The target is a LytTR family two-component transcriptional regulator from Flavobacterium.

Target sequence: MISKKLNILIIEDEYITQKSIEKNLIVLGHNVKGRAMDYDKAISILNEENIDFAIIDINIKGQKKGTDIGTYITNHKKIPFVYLTSYSDTKTIRSAIETEPYGYLVKPFQQHDLLTAIEIALINFNKEIGKSELPQIQIKIGDKSIKLNLDAILFVESDKNYVNIHTNKEIYKYRNTLHEFQENLPSNFVQTHKSFIVNFNCITSVSKNLIEINEFKIPISKSFKENIDIYLTNTKK

Starting minibinder sequence: SMTPEELFFNLDDALLNLAIMLDIGKEDLSPKNMRTVERIQRELKRKIRRLVRELARRGQAEGQRRWDAFKRRFM

Computed backbone of the complex, before any changes:
């Protein structure tokens, strides 16, 4: 049972299919705020209208696919979405999974399947929003005040009188020492080298002298190996 | 393999979708879109008749009553 009325965008290039989805959503108690048959129209609506949820057919006409719209939402809009798919193309399903949608709906579907897919997507999305409310750090760079989610910081590197704060989006250059900056960080940020602090929630591997975060290779010096051992000893699963 | 409850669930869903397709068919549609609506209507009617027959085979005459009431209201 859906308790909240959503402003939904439908992306589907077959007119009758799009109208059918629209009428089913209205029966379920939702607003259909937009309808698009291609990428450009979908992006326009996402930027111009208050959209709470998207239903995206993977196979739409044009150079861009439904999965490109999913990627855009993930990167820029942060709303829940589900893909419409068919059983006929396993490559399409694999590429759709990589965009991390909040659900899938296989055509042909019943109204109950549509209701269930929306409810599951909302549950999964709300779990992720809860995680994004985790602590932030505020830093001042010039005249600007910038808020960073602590979970977005991968590692911190000293550079003379500055620290380079490496995040998943960009690098912030902040006037501070590593020691001073670390005082504002929780215990999962461990100094591994005189020049590096590493977010241990982000590491992909640890070896004798090296920590890897994706493609980045961060050294471990002898004098700092104990910090890693202490962290691992104090962390229980 | 379906239970009577599942058969009624599927019947009610098919009836809802047929009502939706009948309503869409009232629009001023292109010839291509009208052919698509008419095809879907035929497929839904076949599915409904199949579900009604199976419910009747299981002693569930309510299936036919729902179909007859639907036809009176929407067709």
């Amino acid at each position: 049972m859906i308790s909240k009325k959503l402003n939904i965008l439908i992306i589907e290039d077959e007119y009758i299919t799009q109208k059918s989805i629209e009428k089913n959503l209205i029966v379920l108690g939702h607003n259909v705020k937009g309808r698009a048959m291609d990428y450009d129209k979908a992006i326009s609506i996402l930027n111009e209208e208050n959209i709470d949820f998207a239903i995206i057919d993977i196979n739409i006409k044009g150079q861009k696919k439904g999965t490109d719209i999913g990627t855009y939402i993930t990167n820029h809009k942060k709303i829940p979405f589900v893909y419409l798919t068919s059983y006929s193309d396993t490559k399409t399903i694999r590429s759709a999974i990589e965009t991390e949608p909040y659900g899938y709906l296989v055509k042909p579907f019943q109204q109950h399947d549509l209701l269930t897919a929306i409810e599951i997507a909302l549950i999964n999305f709300n779990k992720e929003i809860g995680k994004s409310e985790l602590p932030q750090i505020q830093i001042k760079i010039g005249d600007k005040s910038i808020k960073l989610n602590l979970d977005a910081i991968l590692f911190v590197e000293s550079d003379k009188n500055y620290v380079n704060i490496h995040t998943n989006k960009e690098i912030y250059k902040y006037r501070n020492t590593l020691h001073e900056f670390q005082e504002n960080l929780p215990s999962n940020f461990v100094q591994t080298h005189k020049s590096f602090i590493v977010n241990f929630n982000c590491i992909t591997s640890v070896s004798k002298n090296l920590i890897e975060i994706n493609e980045f290779k961060i050294p471990i010096s002898k004098s700092f190996k104990e910090n890693i051992d202490i962290y691992l000893t104090n962390t229980k699963k | 393999s379906m239970t009577p409850e599942e058969l009624f669930f599927n019947l009610d869903d098919a009836l809802l979708n047929l009502a939706i397709m009948l309503d869409i068919g009232k629009e001023d549609l292109s010839p291509k879109n009208m052919r698509t609506v008419e095809r879907i209507q035929r497929e839904l009617k076949r599915k409904i008749r199949r579900l009604v027959r199976e419910l009747a085979r299981r002693g569930q005459a309510e299936g036919q009553r729902r179909w007859d009431a639907f036809k009176r209201r929407f067709m």

All structures and outcomes here come from computed predictions, not from measurements of binding.

## Design 1: D13S

Problem: What happens when D13S replaces an aspartate with serine in helix 1 of the starting binder?

Solution: The substitution is predicted to destabilize the complex. Serine is shorter and uncharged, but neither binder is placed reliably on the target, so no particular contact can be blamed. The starting design remains the current lead.

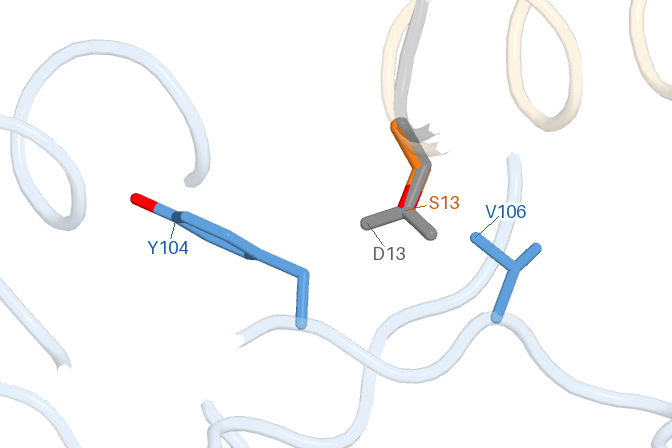
D13S near target Tyr104 and Val106, with the old binder laid onto the new pose, the old side chain gray, the new one orange and target residues blue. The close-ups each come from a single predicted structure, whose polar contacts are dashed; only those that persist from model to model count as bonds in the text.

## Design 2: N17L/T36R

Problem: N17L/T36R puts a hydrophobic leucine in binder helix 1 and a positive arginine in helix 2. How does the pair fare?

Solution: It is predicted to destabilize the complex and is dropped. The binding geometry is uncertain both before and after, and the two effects cannot be separated.

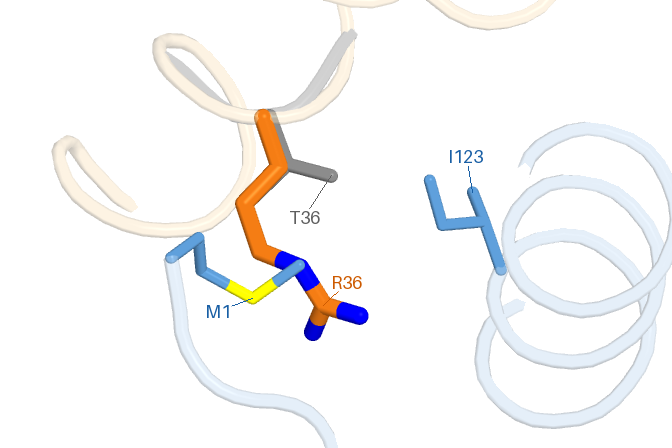
T36R near target Met1 and Ile123, with the old binder overlaid on the new pose.

## Design 3: I20S/L29G

Problem: I20S/L29G removes two hydrophobic side chains from the binder, one in helix 1 and one in the following loop. What is the effect?

Solution: Destabilization is predicted, so the current lead stands. Less nonpolar surface or a floppier loop could contribute, but there is no dependable model of the interface against which to check either idea.

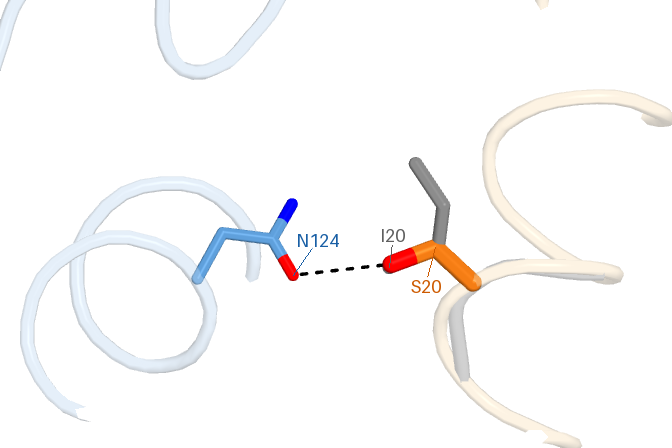
I20S near target Asn124, with the old binder overlaid on the new pose.

## Design 4: I20E

Problem: What does I20E, a negative charge at the same helix 1 position, do on its own?

Solution: Glutamate is predicted to destabilize the complex, and the binder keeps Ile20. This suggests a preference for a hydrophobic side chain here, although the docking is still too uncertain to name a partner.

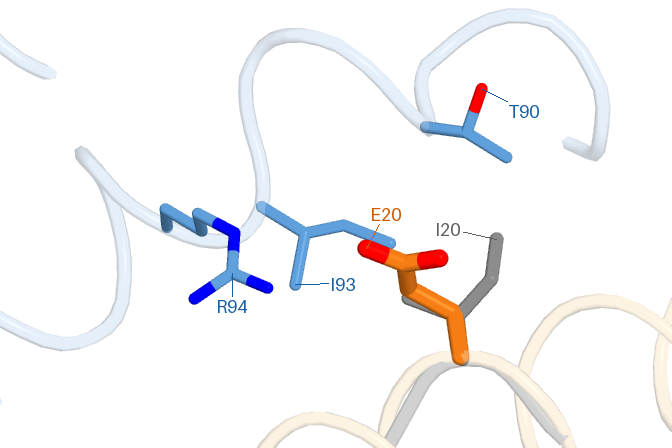
I20E near target Thr90, Ile93 and Arg94, with the old binder overlaid on the new pose.

## Design 5: F9D/T36Q

Problem: F9D/T36Q trades an aromatic ring for an acid in binder helix 1 and lengthens a polar side chain in helix 2. What follows?

Solution: Predicted stability is about the same, and neither substitution is kept. Unlike the starting design, this one has contacts that can be read: binder Gln36 rests against target Ile16, while binder Asp9 finds no consistent partner.

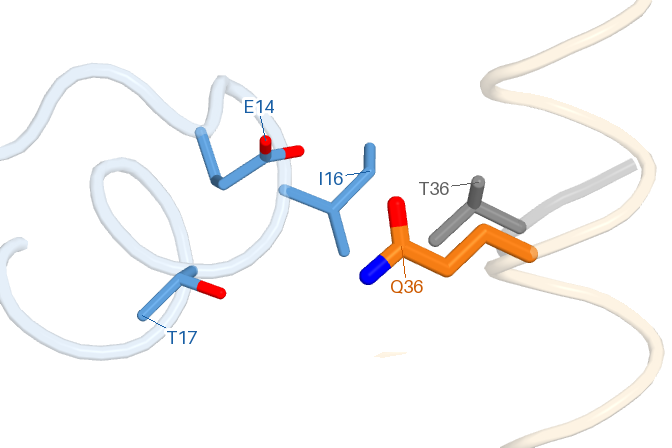
T36Q with target Glu14, Ile16 and Thr17.

## Design 6: V37A/A56G

Problem: How does the complex respond when V37A/A56G shrinks two residues in binder helix 2?

Solution: The pair is predicted to stabilize the complex and gives a new current lead. The binder, previously without a clear placement, now settles with Ala37 grazing target Ile16, while its Gly56 makes no lasting contact. Alanine suits a helix better than valine and may allow a closer approach, but neither substitution is tested alone.

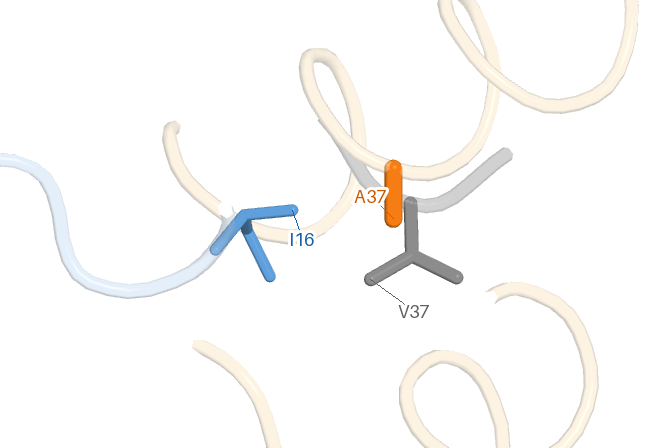
V37A beside target Ile16.

## Design 7: A37P

Problem: What if A37P turns the new alanine in binder helix 2 into proline?

Solution: A large destabilization is predicted, so Ala37 stays. Where alanine brushes target Ile16 in a defined complex, the proline design cannot be positioned reliably. Proline lacks the backbone NH needed for helical hydrogen bonding and probably distorts the helix.

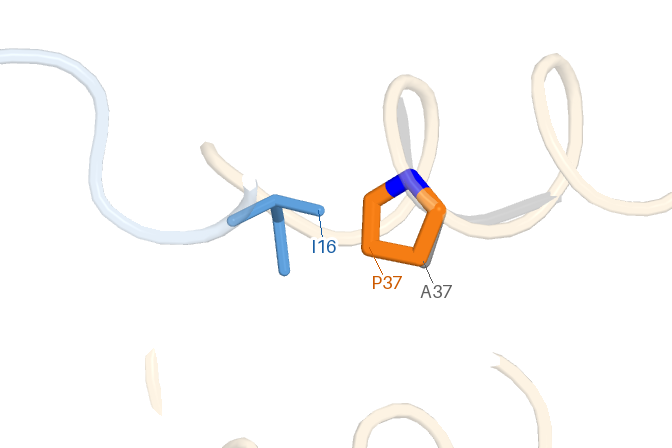
A37P beside target Ile16, with the variant laid onto the earlier design's pose.

## Design 8: M21Q

Problem: M21Q exchanges methionine in binder helix 1 for a polar residue of similar length. Which way does stability move?

Solution: Glutamine is predicted to stabilize the complex and joins the current lead. Binder Met21 lies against target Ile16, whereas Gln21 hydrogen bonds to target Ser20. Binder Ile24 also loses its packing against that serine. Giving the hydroxyl a polar partner appears to outweigh both lost contacts.

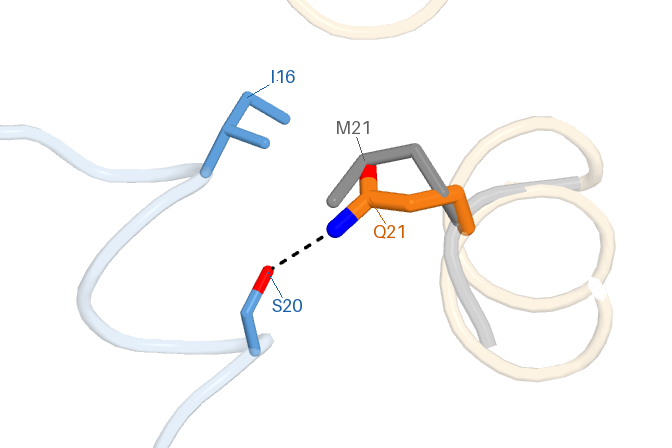
M21Q with target Ile16 and Ser20.

## Design 9: Q21H

Problem: Histidine can also form hydrogen bonds. What does Q21H do at this binder position?

Solution: It is predicted to destabilize the complex, so Gln21 is retained. The hydrogen bond to target Ser20 disappears, and the histidine only skims target Ile16 and Ser20. Its rigid ring probably cannot place a polar atom where the flexible glutamine does.

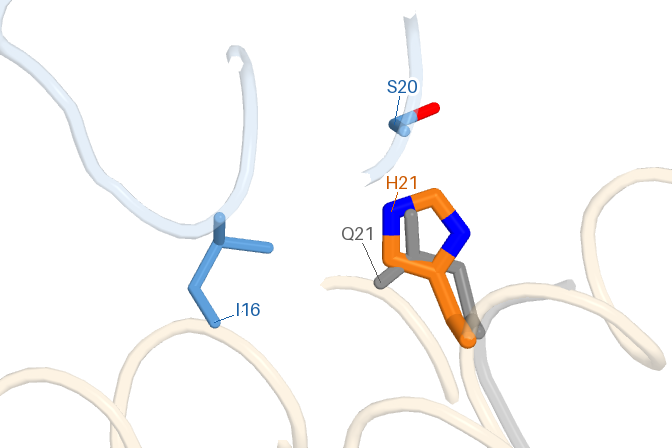
Q21H with target Ile16 and Ser20.

## Design 10: I20Y/L29W/A37Q

Problem: I20Y/L29W/A37Q enlarges side chains in the binder's helix 1, loop and helix 2, respectively. What is the result?

Solution: Together they are predicted to destabilize the complex severely, and all are discarded. In the current lead, Ile20 packs against target Lys23 and Asn24, Leu29 covers target Tyr15 and Ile16, and Ala37 just reaches target Ile16. The bulkier design has no well-defined binding mode. Crowding is plausible, but cannot be pinned on one substitution.

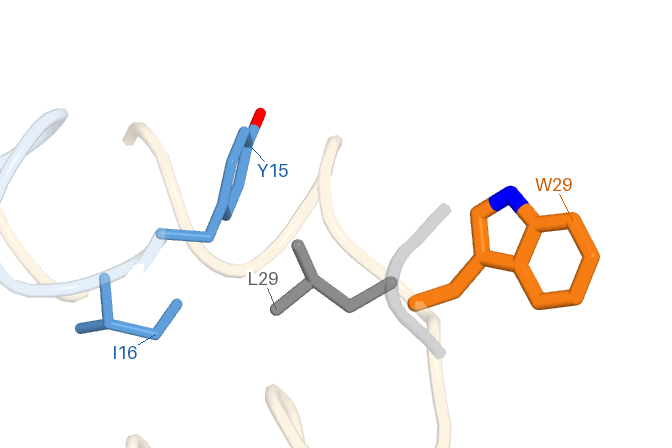
L29W with target Tyr15 and Ile16, with the variant laid onto the earlier design's pose.

## Design 11: N17Q

Problem: N17Q keeps an amide in binder helix 1 and extends it by one methylene group. How does this design compare?

Solution: The substitution is predicted to stabilize the complex greatly, making this the current lead. Both Asn17 and Gln17 hydrogen bond to target Asn24, so the contacts alone do not explain the size of the gain. The extra reach may let the same bond form with better geometry.

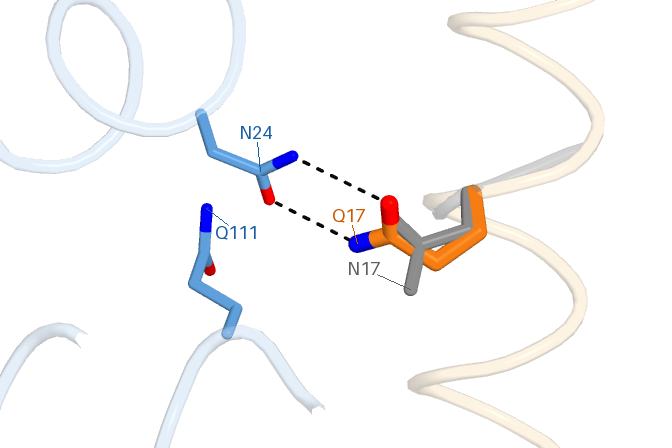
N17Q with target Asn24 and Gln111.

## Design 12: R46A

Problem: What comes of R46A, which removes a long, positive side chain from binder helix 2?

Solution: The complex is predicted to be about as stable as before. Neither arginine nor alanine engages the target consistently here, which fits the neutral result. The current lead keeps Arg46.

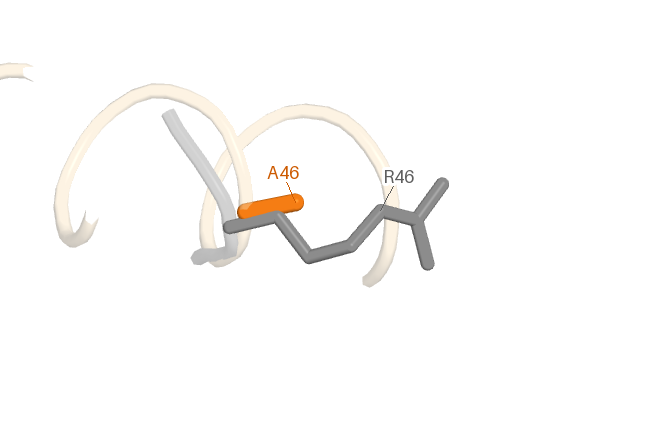
R46A, with no target residue close enough to be drawn.

## Design 13: M34R/I40N/L44Y

Problem: M34R/I40N/L44Y brings charged or polar groups to three hydrophobic positions in binder helix 2. What is their combined effect?

Solution: They are predicted to stabilize the complex, and all three are carried forward. The contacts offer no explanation: binder positions 34 and 44 have no persistent target partner before or after, and Asn40, like Ile40, only grazes target Ile16. The effect may be indirect, and the credit belongs to the set.

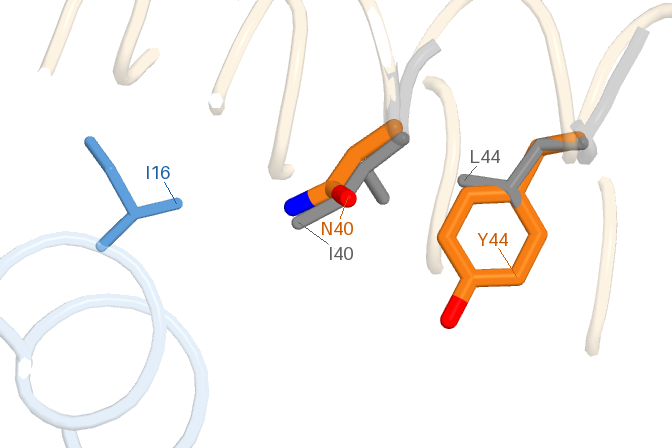
I40N and L44Y with target Ile16.

## Design 14: D13K

Problem: D13K reverses a charge in binder helix 1. How does the complex respond?

Solution: Lysine is predicted to destabilize it sharply and is rejected. Binder Asp13 packs against target Gln110 and hydrogen bonds to the backbone of target Gln111, while Lys13 holds no steady contact. Binder Phe9 also loses its packing with target His112, and binder Asn10 its hydrogen bond to target Gln110. Elsewhere, binder Lys32 comes near the like-charged target Lys61.

Aspartate can accept a hydrogen bond from a backbone NH, which a charged lysine side chain cannot, so it probably anchors this end of the helix. The serine of design 1 may be too short or too weak an acceptor, though its geometry is unknown.

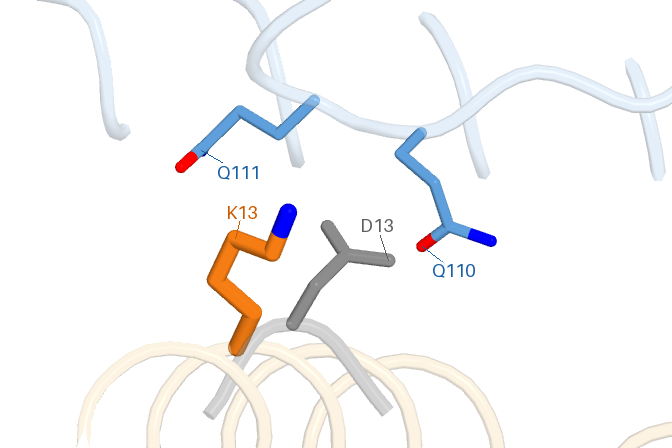
D13K with target Gln110 and Gln111.

## Design 15: N33Q

Problem: What happens when N33Q lengthens another asparagine, this time in binder helix 2?

Solution: Predicted stability is essentially unchanged, and Asn33 stays. Both amides sit against target Tyr15 and Ile16, so extra length seems to add nothing to this packing contact.

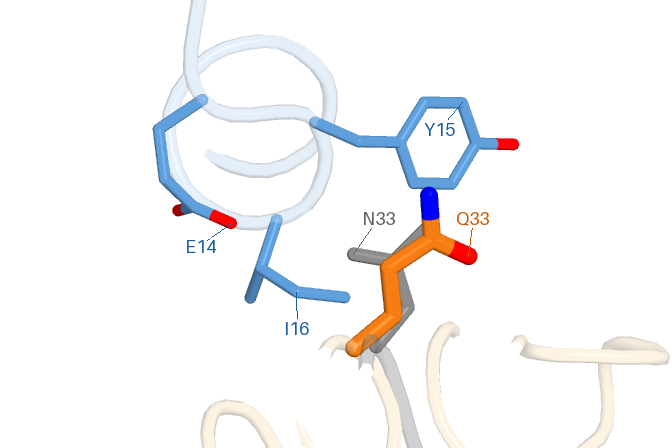
N33Q with target Glu14, Tyr15 and Ile16.

## Design 16: D23W/T36G

Problem: D23W/T36G replaces an acid with tryptophan in binder helix 1 and removes a side chain in helix 2. Where does that leave the complex?

Solution: The pair is predicted to destabilize it strongly and is not adopted. In the current lead, Asp23 forms a salt bridge with target Lys23, and Thr36 leans on target Ile16. After the substitutions, the binder's placement is uncertain. Losing the charge pair, losing the threonine contact and loosening the helix with glycine could each contribute.

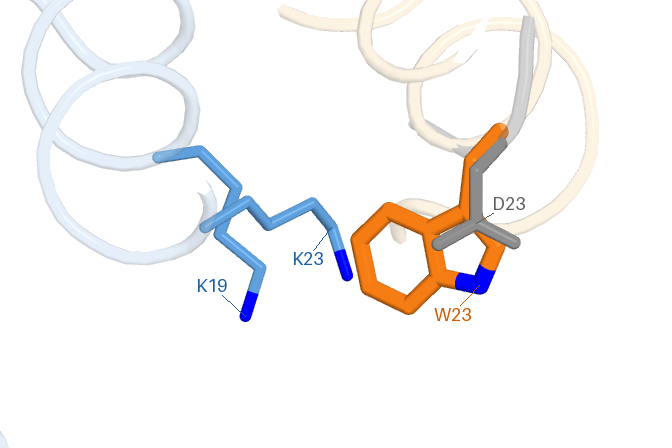
D23W with target Lys19 and Lys23, with the variant laid onto the earlier design's pose.

## What this target wants from a binder

The best overall is design 13, which carries N17Q/M21Q/M34R/V37A/I40N/L44Y/A56G. Its interface is modelled with confidence, and its complex is predicted to be far more stable than the starting one.

Final sequence: SMTPEELFFNLDDALLQLAIQLDIGKEDLSPKNRRTAERNQREYKRKIRRLVRELGRRGQAEGQRRWDAFKRRFM

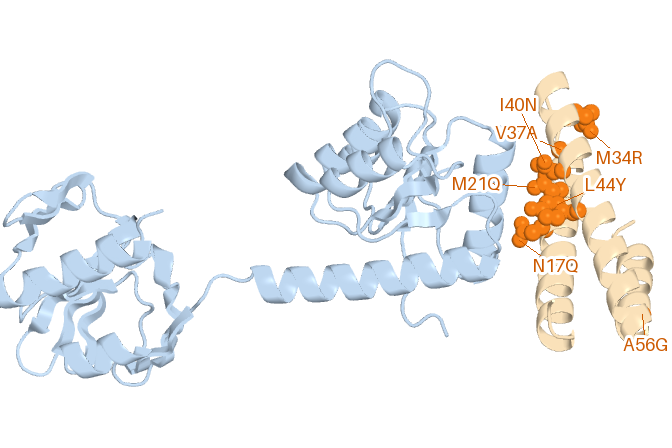
The whole final complex, with the target pale blue, the binder pale orange and side chains that differ from the start as orange spheres.

Along binder helix 1, the predictions favor polar side chains of suitable length and shape. Single substitutions give the clearest support for Asp13 at the backbone of target Gln111, Gln17 at target Asn24, and Gln21 at target Ser20. Around the aspartate, binder Phe9, Asn10 and Leu16 meet target His112, Gln110 and Gln111, respectively.

At the target's lysines, the favored design combines aliphatic packing with negative charge. Binder Ile20 lies against target Lys23 and Asn24, and binder Ile24 against target Lys19 and Lys23. Binder Asp23 pairs with target Lys23, while binder Glu27 pairs with target Lys19 and hydrogen bonds to target Tyr15.

Around target Tyr15 and Ile16, the predictions favor modest side chains: binder Leu29, Asn33 (or glutamine) and Thr36, with a small Ala37 alongside. Many of these packing and charge contacts are never tested singly, so their individual worth is less certain.

The predictions argue against lysine or serine at binder position 13, glutamate at 20, histidine at 21 and proline at 37. Large aromatics at 20, 23 and 29 also call for caution, although they appear only in combination with other substitutions.